# Designing a minibinder for a phage tail assembly chaperone

The target is a phage tail assembly chaperone from Ktedonobacterales, possibly a single domain of it.

Target sequence: MSWQIIHRVLGLALVDTTFWQALQNDPRTALREGGFQLTEKEQEAFCNLPRNNLSELSQQLLESLPAE

The starting binder has 93 residues: SEEEKERERLIRELKSRFLSKFKVLVKKINSGEIVVDKEISKLILEFIRINIEDIDKLIEEKRDKLTEEDVEKKSEEIKKRFEELLEKIKKLQ

This is the structural model for those sequences.
Amino acid sequence: MSWQIIHRVLGLALVDTTFWQALQNDPRTALREGGFQLTEKEQEAFCNLPRNNLSELSQQLLESLPAE
Amino acid sequence: SEEEKERERLIRELKSRFLSKFKVLVKKINSGEIVVDKEISKLILEFIRINIEDIDKLIEEKRDKLTEEDVEKKSEEIKKRFEELLEKIKKLQ
């Protein structure tokens, strides 16, 4: 269920600047240390998309992942 | 199938309606209109959690019977919750 976990990650990044910076620098480590249990495919989505802007990242994640 | 494509469109539309509120929060935080502290962080995270769970519940309950009307009704609920969130934040600042 990728939509819930993805948006919990984005919510944390929104309110926690340290986590957002960690996600920008090393998304796999940030996700693991944050306690998020993502599949490899979900982690690849975070890694393969530009992480300069949280709004753009959130829009691109919505577009790149299955509707369900 | 044509029915499955319509369902997928409605799901993406509903999630996009929620995402539009997320983007407003990003903009307000980046501009300094909202200054996040511990209390405001809790309010924002709760708003996000409630609406994600509510969207998932609607999708699961309706399955193949999800309609445009369902999406519009849920979108109005999300909008109302967002307006209430902004009012609570304003009172704390």
């Amino acid at each position: 269920m990728s939509w819930q976990i993805i948006h919990r990650v984005l919510g944390l990044a929104l309110v926690d600047t340290t986590f957002w910076q960690a996600l920008q620098n090393d998304p796999r480590t940030a996700l693991r240390e944050g306690g998020f249990q993502l599949t490899e495919k979900e982690q690849e989505a975070f890694c393969n998309l530009p992480r300069n802007n949280l709004s753009e990242l959130s829009q691109q994640l919505l577009e790149s992942l299955p509707a369900e | 199938s044509e029915e499955e494509k319509e369902r997928e469109r409605l799901i993406r539309e509903l999630k996009s309606r929620f995402l539009s509120k997320f983007k407003v929060l990003v903009k307000k935080i980046n501009s300094g209109e909202i200054v996040v502290d511990k209390e405001i962080s809790k309010l924002i995270l709760e708003f996000i959690r409630i609406n994600i769970e509510d969207i998932d519940k609607l999708i699961e309950e309706k399955r193949d019977k999800l309609t445009e009307e369902d999406v519009e009704k849920k979108s109005e609920e999300i909008k109302k919750r967002f307006e209430e969130l902004l009012e609570k934040i304003k009172k704390l600042q």

The site comprises the target's helical stretches from Trp3 to Val15 and from Leu54 to Glu63, plus its tail, Leu65 to Glu68. The binder meets it mainly with its first two helices.

All structures here are computed, and every verdict rests on a prediction of the interface, with no affinity measured. Each variant is compared with the parent, the best design so far. Residues belong to the binder unless marked as the target's.

## What happens with leucine in place of Lys23 and glutamate in place of Asp56?

The variant is predicted to bind more weakly. On the first helix, Leu23 rests against target Ser55 but cannot make lysine's hydrogen bond to target Gln59. On the second, Glu56 still bonds to target Trp3 but loses target Gln4. Arg12 also lets go of the target's backbone. Neither swap can be blamed alone.

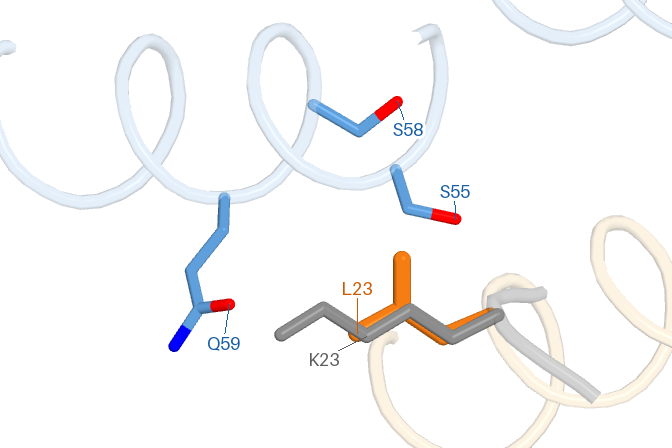
Leucine in place of Lys23 near target Ser55, Ser58 and Gln59, with the old side chain gray, the new one orange and target residues blue. Dashes in these pictures mark polar contacts in a single prediction; the description keeps to bonds found in a majority of the models.

## What does threonine in place of Ile52 do?

This variant is predicted to bind more tightly and becomes the parent. Ile52, on the second helix, packs against target Trp3, Gln4 and His7. Threonine keeps the two rings, and Ile48 now reaches target His7 too. A smaller, more polar side chain may suit this partly polar patch.

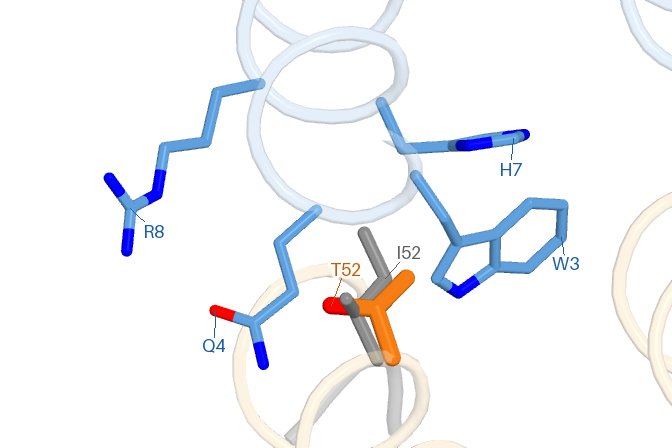
Threonine in place of Ile52, with target Trp3, Gln4, His7 and Arg8.

## How about glutamate in place of Arg12 and lysine in place of Leu25?

Predicted binding is much weaker. Both first-helix positions lose touch with the target: Arg12's hydrogen bonds to the backbone of target Leu62 and Leu65 go, as does Leu25's packing on target Leu14. Arg7's salt bridge to target Glu68 also disappears. Either swap could be responsible.

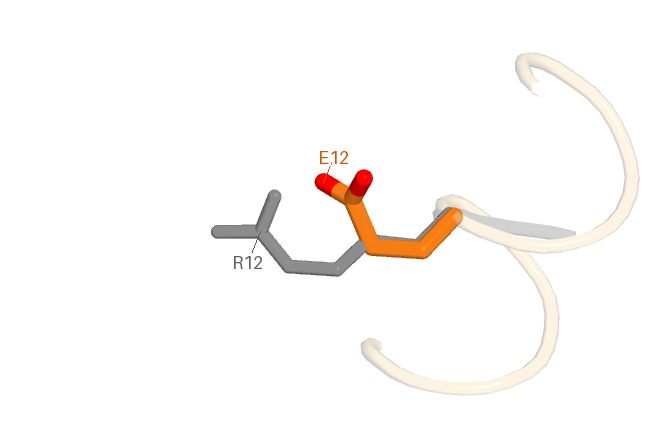
Glutamate in place of Arg12, with the old binder overlaid on the new pose.

## What comes of glutamine in place of Arg7?

The design is predicted to bind much more weakly. Arg7, early in the first helix, forms a salt bridge with target Glu68, whereas the shorter, neutral glutamine finds no lasting partner. That charge pair probably helps hold the target's tail.

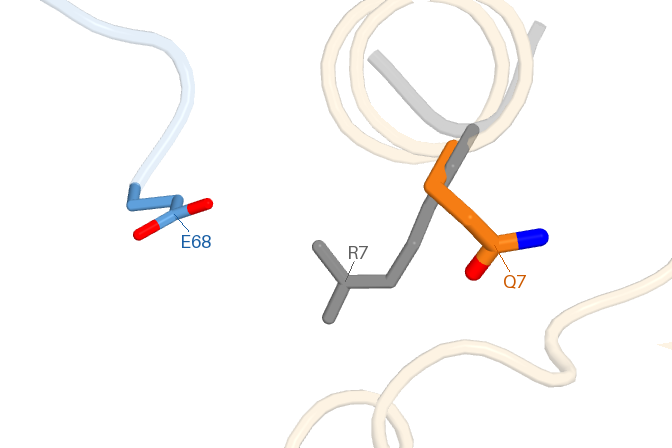
Glutamine in place of Arg7, with target Glu68.

## What about isoleucine in place of Lys15 and phenylalanine in place of Val26?

The pair is predicted to bind far more weakly. In the parent's first helix, Lys15 lies against target Trp3 and Leu62 and bonds to the backbone of target Ala67, while Val26 meets target Leu14 and Leu54. Isoleucine cannot make that bond and phenylalanine may crowd the leucines, but the variant has no reliable modelled pose to confirm either idea.

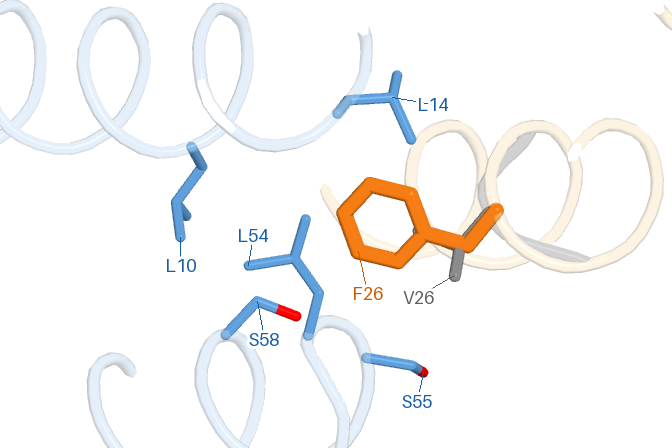
Phenylalanine in place of Val26, with target Leu10, Leu14, Leu54, Ser55 and Ser58.

## How do valine in place of Ile11 and glutamate in place of Asp56 fare?

Predicted binding weakens sharply. On the first helix, the shorter Val11 loses isoleucine's contact with target Ala67 and Glu68, and Glu8 and Arg12 slip off that alanine too. Glu56 touches target Gln4 without aspartate's hydrogen bond. Both losses may contribute.

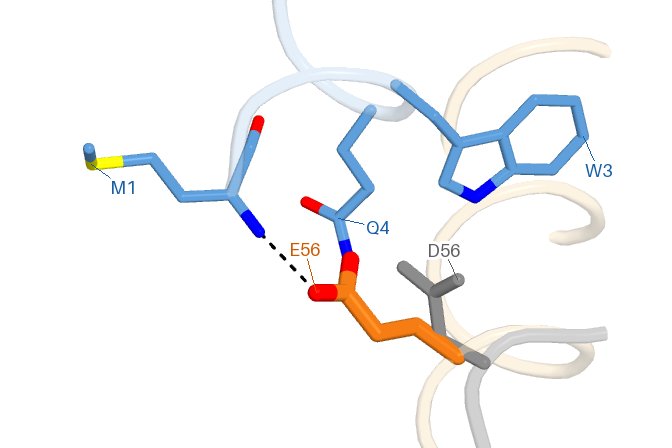
Glutamate in place of Asp56, with target Met1, Trp3 and Gln4.

## What is the effect of alanine in place of Leu19?

The variant is predicted to bind much more weakly. Leu19, midway along the first helix, fits against target Ser58, Gln59 and Leu62. Alanine's methyl group probably leaves a gap, though the model cannot place this binder with confidence.

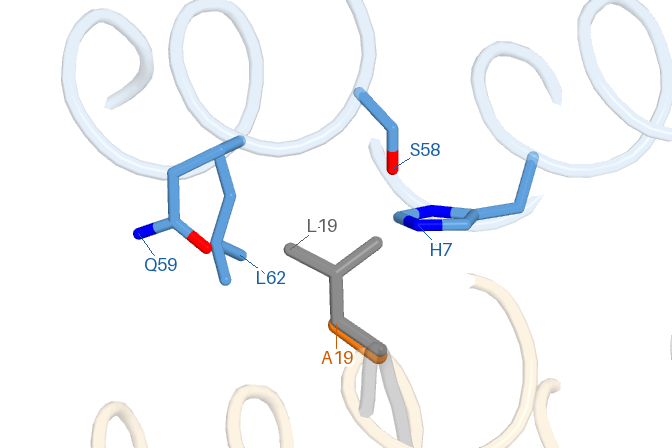
Alanine in place of Leu19, with target His7, Ser58, Gln59 and Leu62.

## What happens with leucine in place of Lys23 and glutamate in place of Lys27?

These first-helix swaps are predicted to bind much more tightly, and both enter the parent. Leu23 keeps lysine's packing on target Ser55 and Gln59 without its hydrogen bond. Glu27 grazes target Ser55, where Lys27 had no stable contact, and Val26 loses target Leu54. The contacts do not explain so large a gain. Leu23 also appeared in a weaker variant, so its partner swap or the background seems to matter.

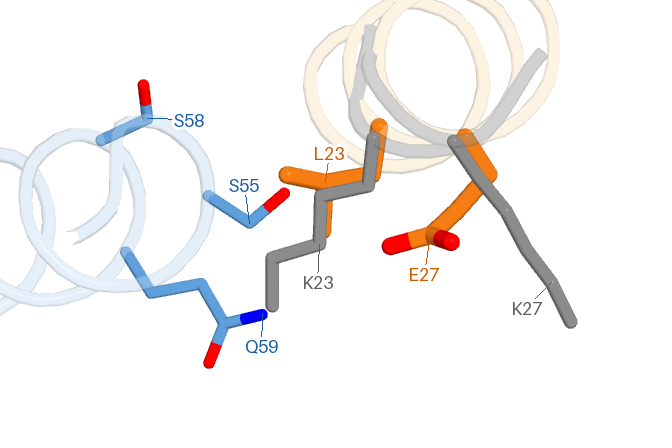
Leucine in place of Lys23 and glutamate in place of Lys27, with target Ser55, Ser58 and Gln59.

## How does this parent take valine in place of Ile11 and glutamate in place of Asp56?

Again the prediction is much weaker binding. Val11 keeps target Ala67 this time, but Glu56 only brushes target Met1, Trp3 and Gln4, losing the hydrogen bond to the last. Lys15 loses its backbone bond as well. Glutamate's extra carbon may misplace its carboxylate.

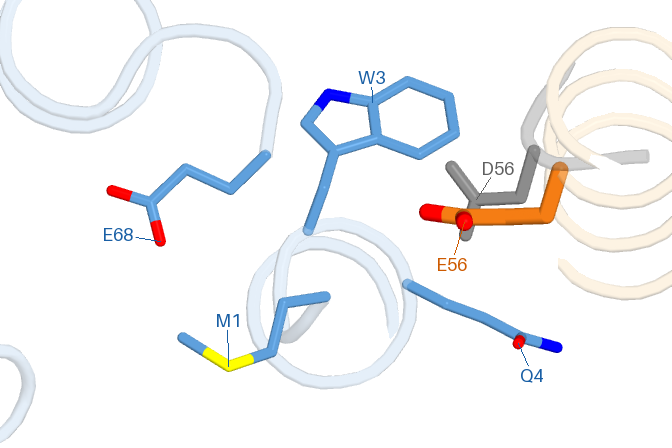
Glutamate in place of Asp56, with target Met1, Trp3, Gln4 and Glu68.

## What about valine in place of Ile11 and alanine in place of Ser41?

This variant is predicted to bind far more weakly. Ala41, on the second helix, touches target Val15 as serine does. Val11 scarcely reaches target Ala67, and Arg12 loses both backbone bonds, suggesting a looser hold on the tail.

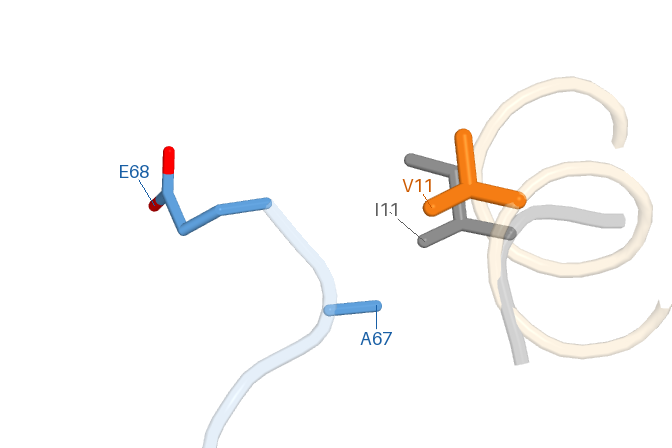
Valine in place of Ile11, with target Ala67 and Glu68.

## What does alanine in place of Val26 do?

A large weakening of binding is predicted. Valine packs against target Leu14, while alanine only skims it and target Ser55. Arg12 loses a backbone bond, and gains elsewhere, including a salt bridge from Glu53 to target Arg8, do not compensate. The position seems to need more nonpolar bulk than a methyl group.

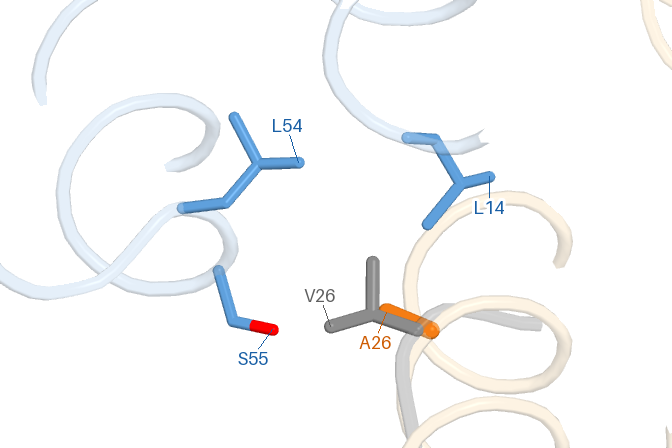
Alanine in place of Val26, with target Leu14, Leu54 and Ser55.

## What comes of aspartate in place of Phe22 and asparagine in place of Asp56?

The design is predicted to bind much more weakly, and no dependable pose emerges. The parent's Phe22, on the first helix, sits among target Leu10, Leu14, Leu54 and Ser58, while Asp56 bonds to target Gln4. Putting a charge among leucines is the likelier cause, though the swaps are not tested separately.

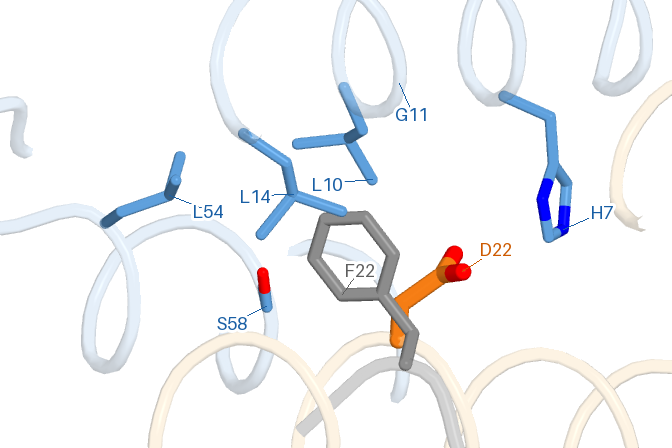
Aspartate in place of Phe22, with target His7, Leu10, Gly11, Leu14, Leu54 and Ser58.

## What is the effect of glutamate in place of Leu19?

It is predicted to bind more weakly. Glu19 gains hydrogen bonds to target His7 and Ser58 and still touches target Leu62, but loses target Gln59, while Phe22 loses target Leu54. Together with the alanine result, this suggests the position needs both bulk and nonpolar character.

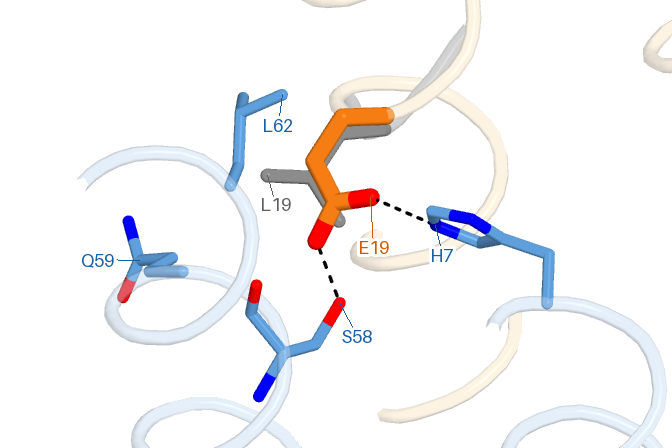
Glutamate in place of Leu19, with target His7, Ser58, Gln59 and Leu62.

## How does alanine in place of Ser41 fare alone?

Predicted binding is weaker. Both side chains touch target Val15, so the contacts offer no explanation. The loss is smaller than when Val11 accompanies it, implying that valine carries its own cost.

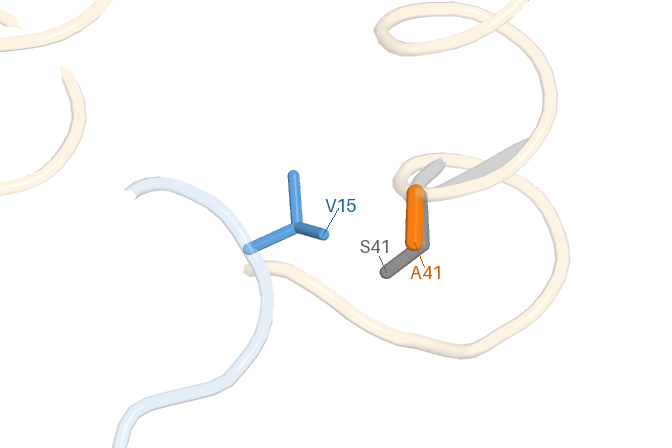
Alanine in place of Ser41, with target Val15.

## What happens with arginine in place of Lys15 and aspartate in place of Glu53?

The variant is predicted to bind more tightly, and both swaps are carried forward. Arg15 preserves lysine's contacts with target Trp3, Leu62 and Ala67. On the second helix, Asp53 hydrogen-bonds to target Gln4, which glutamate merely touches, and elsewhere Val26 regains target Leu54. The new bond may help, but neither swap is isolated.

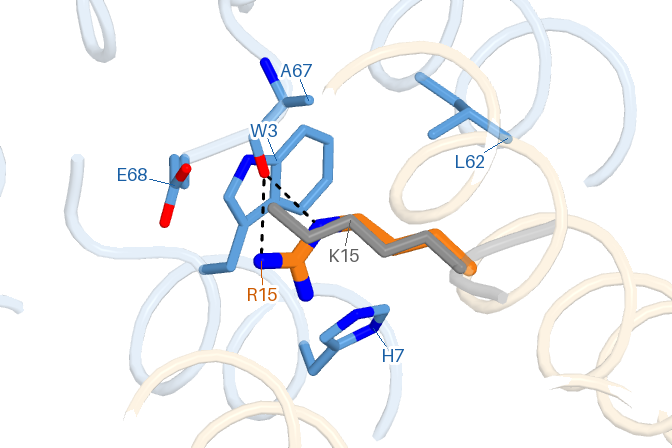
Arginine in place of Lys15, with target Trp3, His7, Leu62, Ala67 and Glu68.

## What about glutamine in place of Leu23 and glutamine in place of Asp56?

Predicted binding is essentially unchanged, so the parent stays. Where leucine only packs, Gln23 hydrogen-bonds to target Ser58, Gln59 and the backbone of Ser55. Meanwhile Gln56 and Thr52's backbone lose their bonds to target Gln4. Gains and losses may cancel.

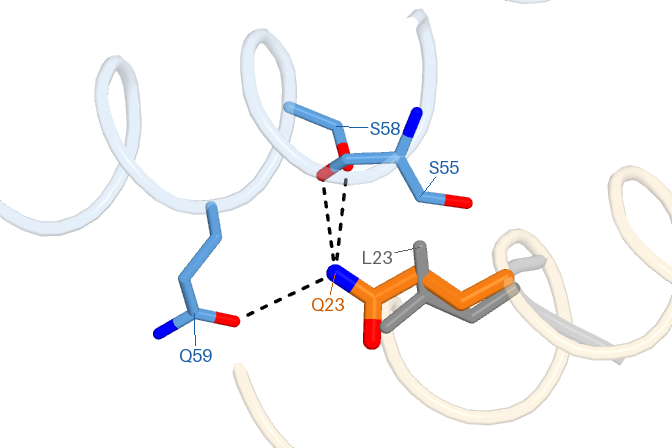
Glutamine in place of Leu23, with target Ser55, Ser58 and Gln59.

## How do glutamate in place of Arg12 and leucine in place of Lys28 fare?

They are predicted to bind far more weakly. Position 28, on the first helix, has no lasting target contact either way. Glu12 cannot donate arginine's hydrogen bonds to the backbone of target Leu62 and Leu65, and Arg15 loses its bond to target Ala67. Both Glu12 variants point to charge reversal as the probable cause.

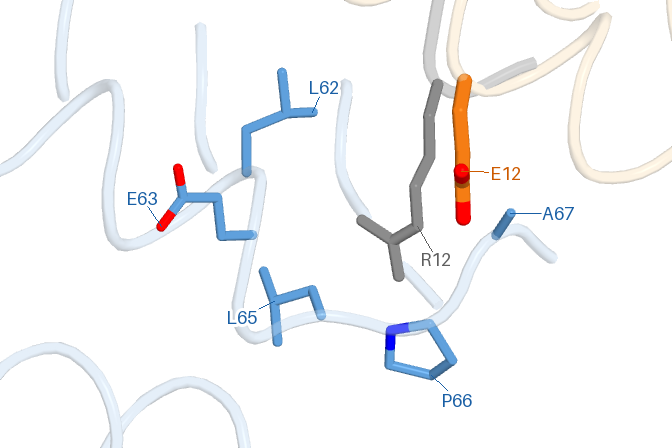
Glutamate in place of Arg12, with target Leu62, Glu63, Leu65, Pro66 and Ala67.

## What does this target want from a binder?

The best design carries Arg15, Leu23, Glu27, Thr52 and Asp53. It is predicted to bind much more tightly than the start, with a confidently modelled interface.

Final sequence: SEEEKERERLIRELRSRFLSKFLVLVEKINSGEIVVDKEISKLILEFIRINTDDIDKLIEEKRDKLTEEDVEKKSEEIKKRFEELLEKIKKLQ

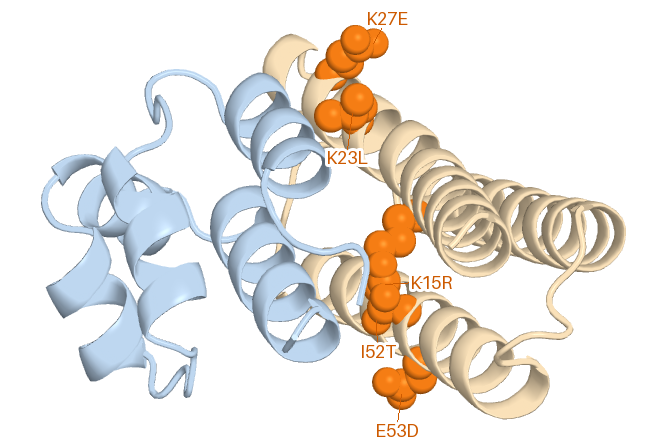
The final complex, with the target pale blue, the binder pale orange and side chains that differ from the start as orange spheres.

The predictions favor positive side chains facing the target's tail: Arg7 for target Glu68, and Arg12 and Arg15 for the backbone, with Ile11 packing alongside. They favor a nonpolar center, with Leu19 against target Leu62, and Phe22, Leu25 and Val26 around target Leu14. Small polar residues suit the patch around target Gln4 and His7, namely Thr52, Asp53 and Asp56, though only threonine's benefit is isolated. Serine is preferred to alanine at 41, and Leu23 does well when paired with Glu27.

The predictions disfavor removing the positive charge at 7, shrinking 11, 19 or 26, and making 19 acidic. Variants with an acid at 12 or 22, or glutamate at 56, also fare poorly, although those swaps never appear alone.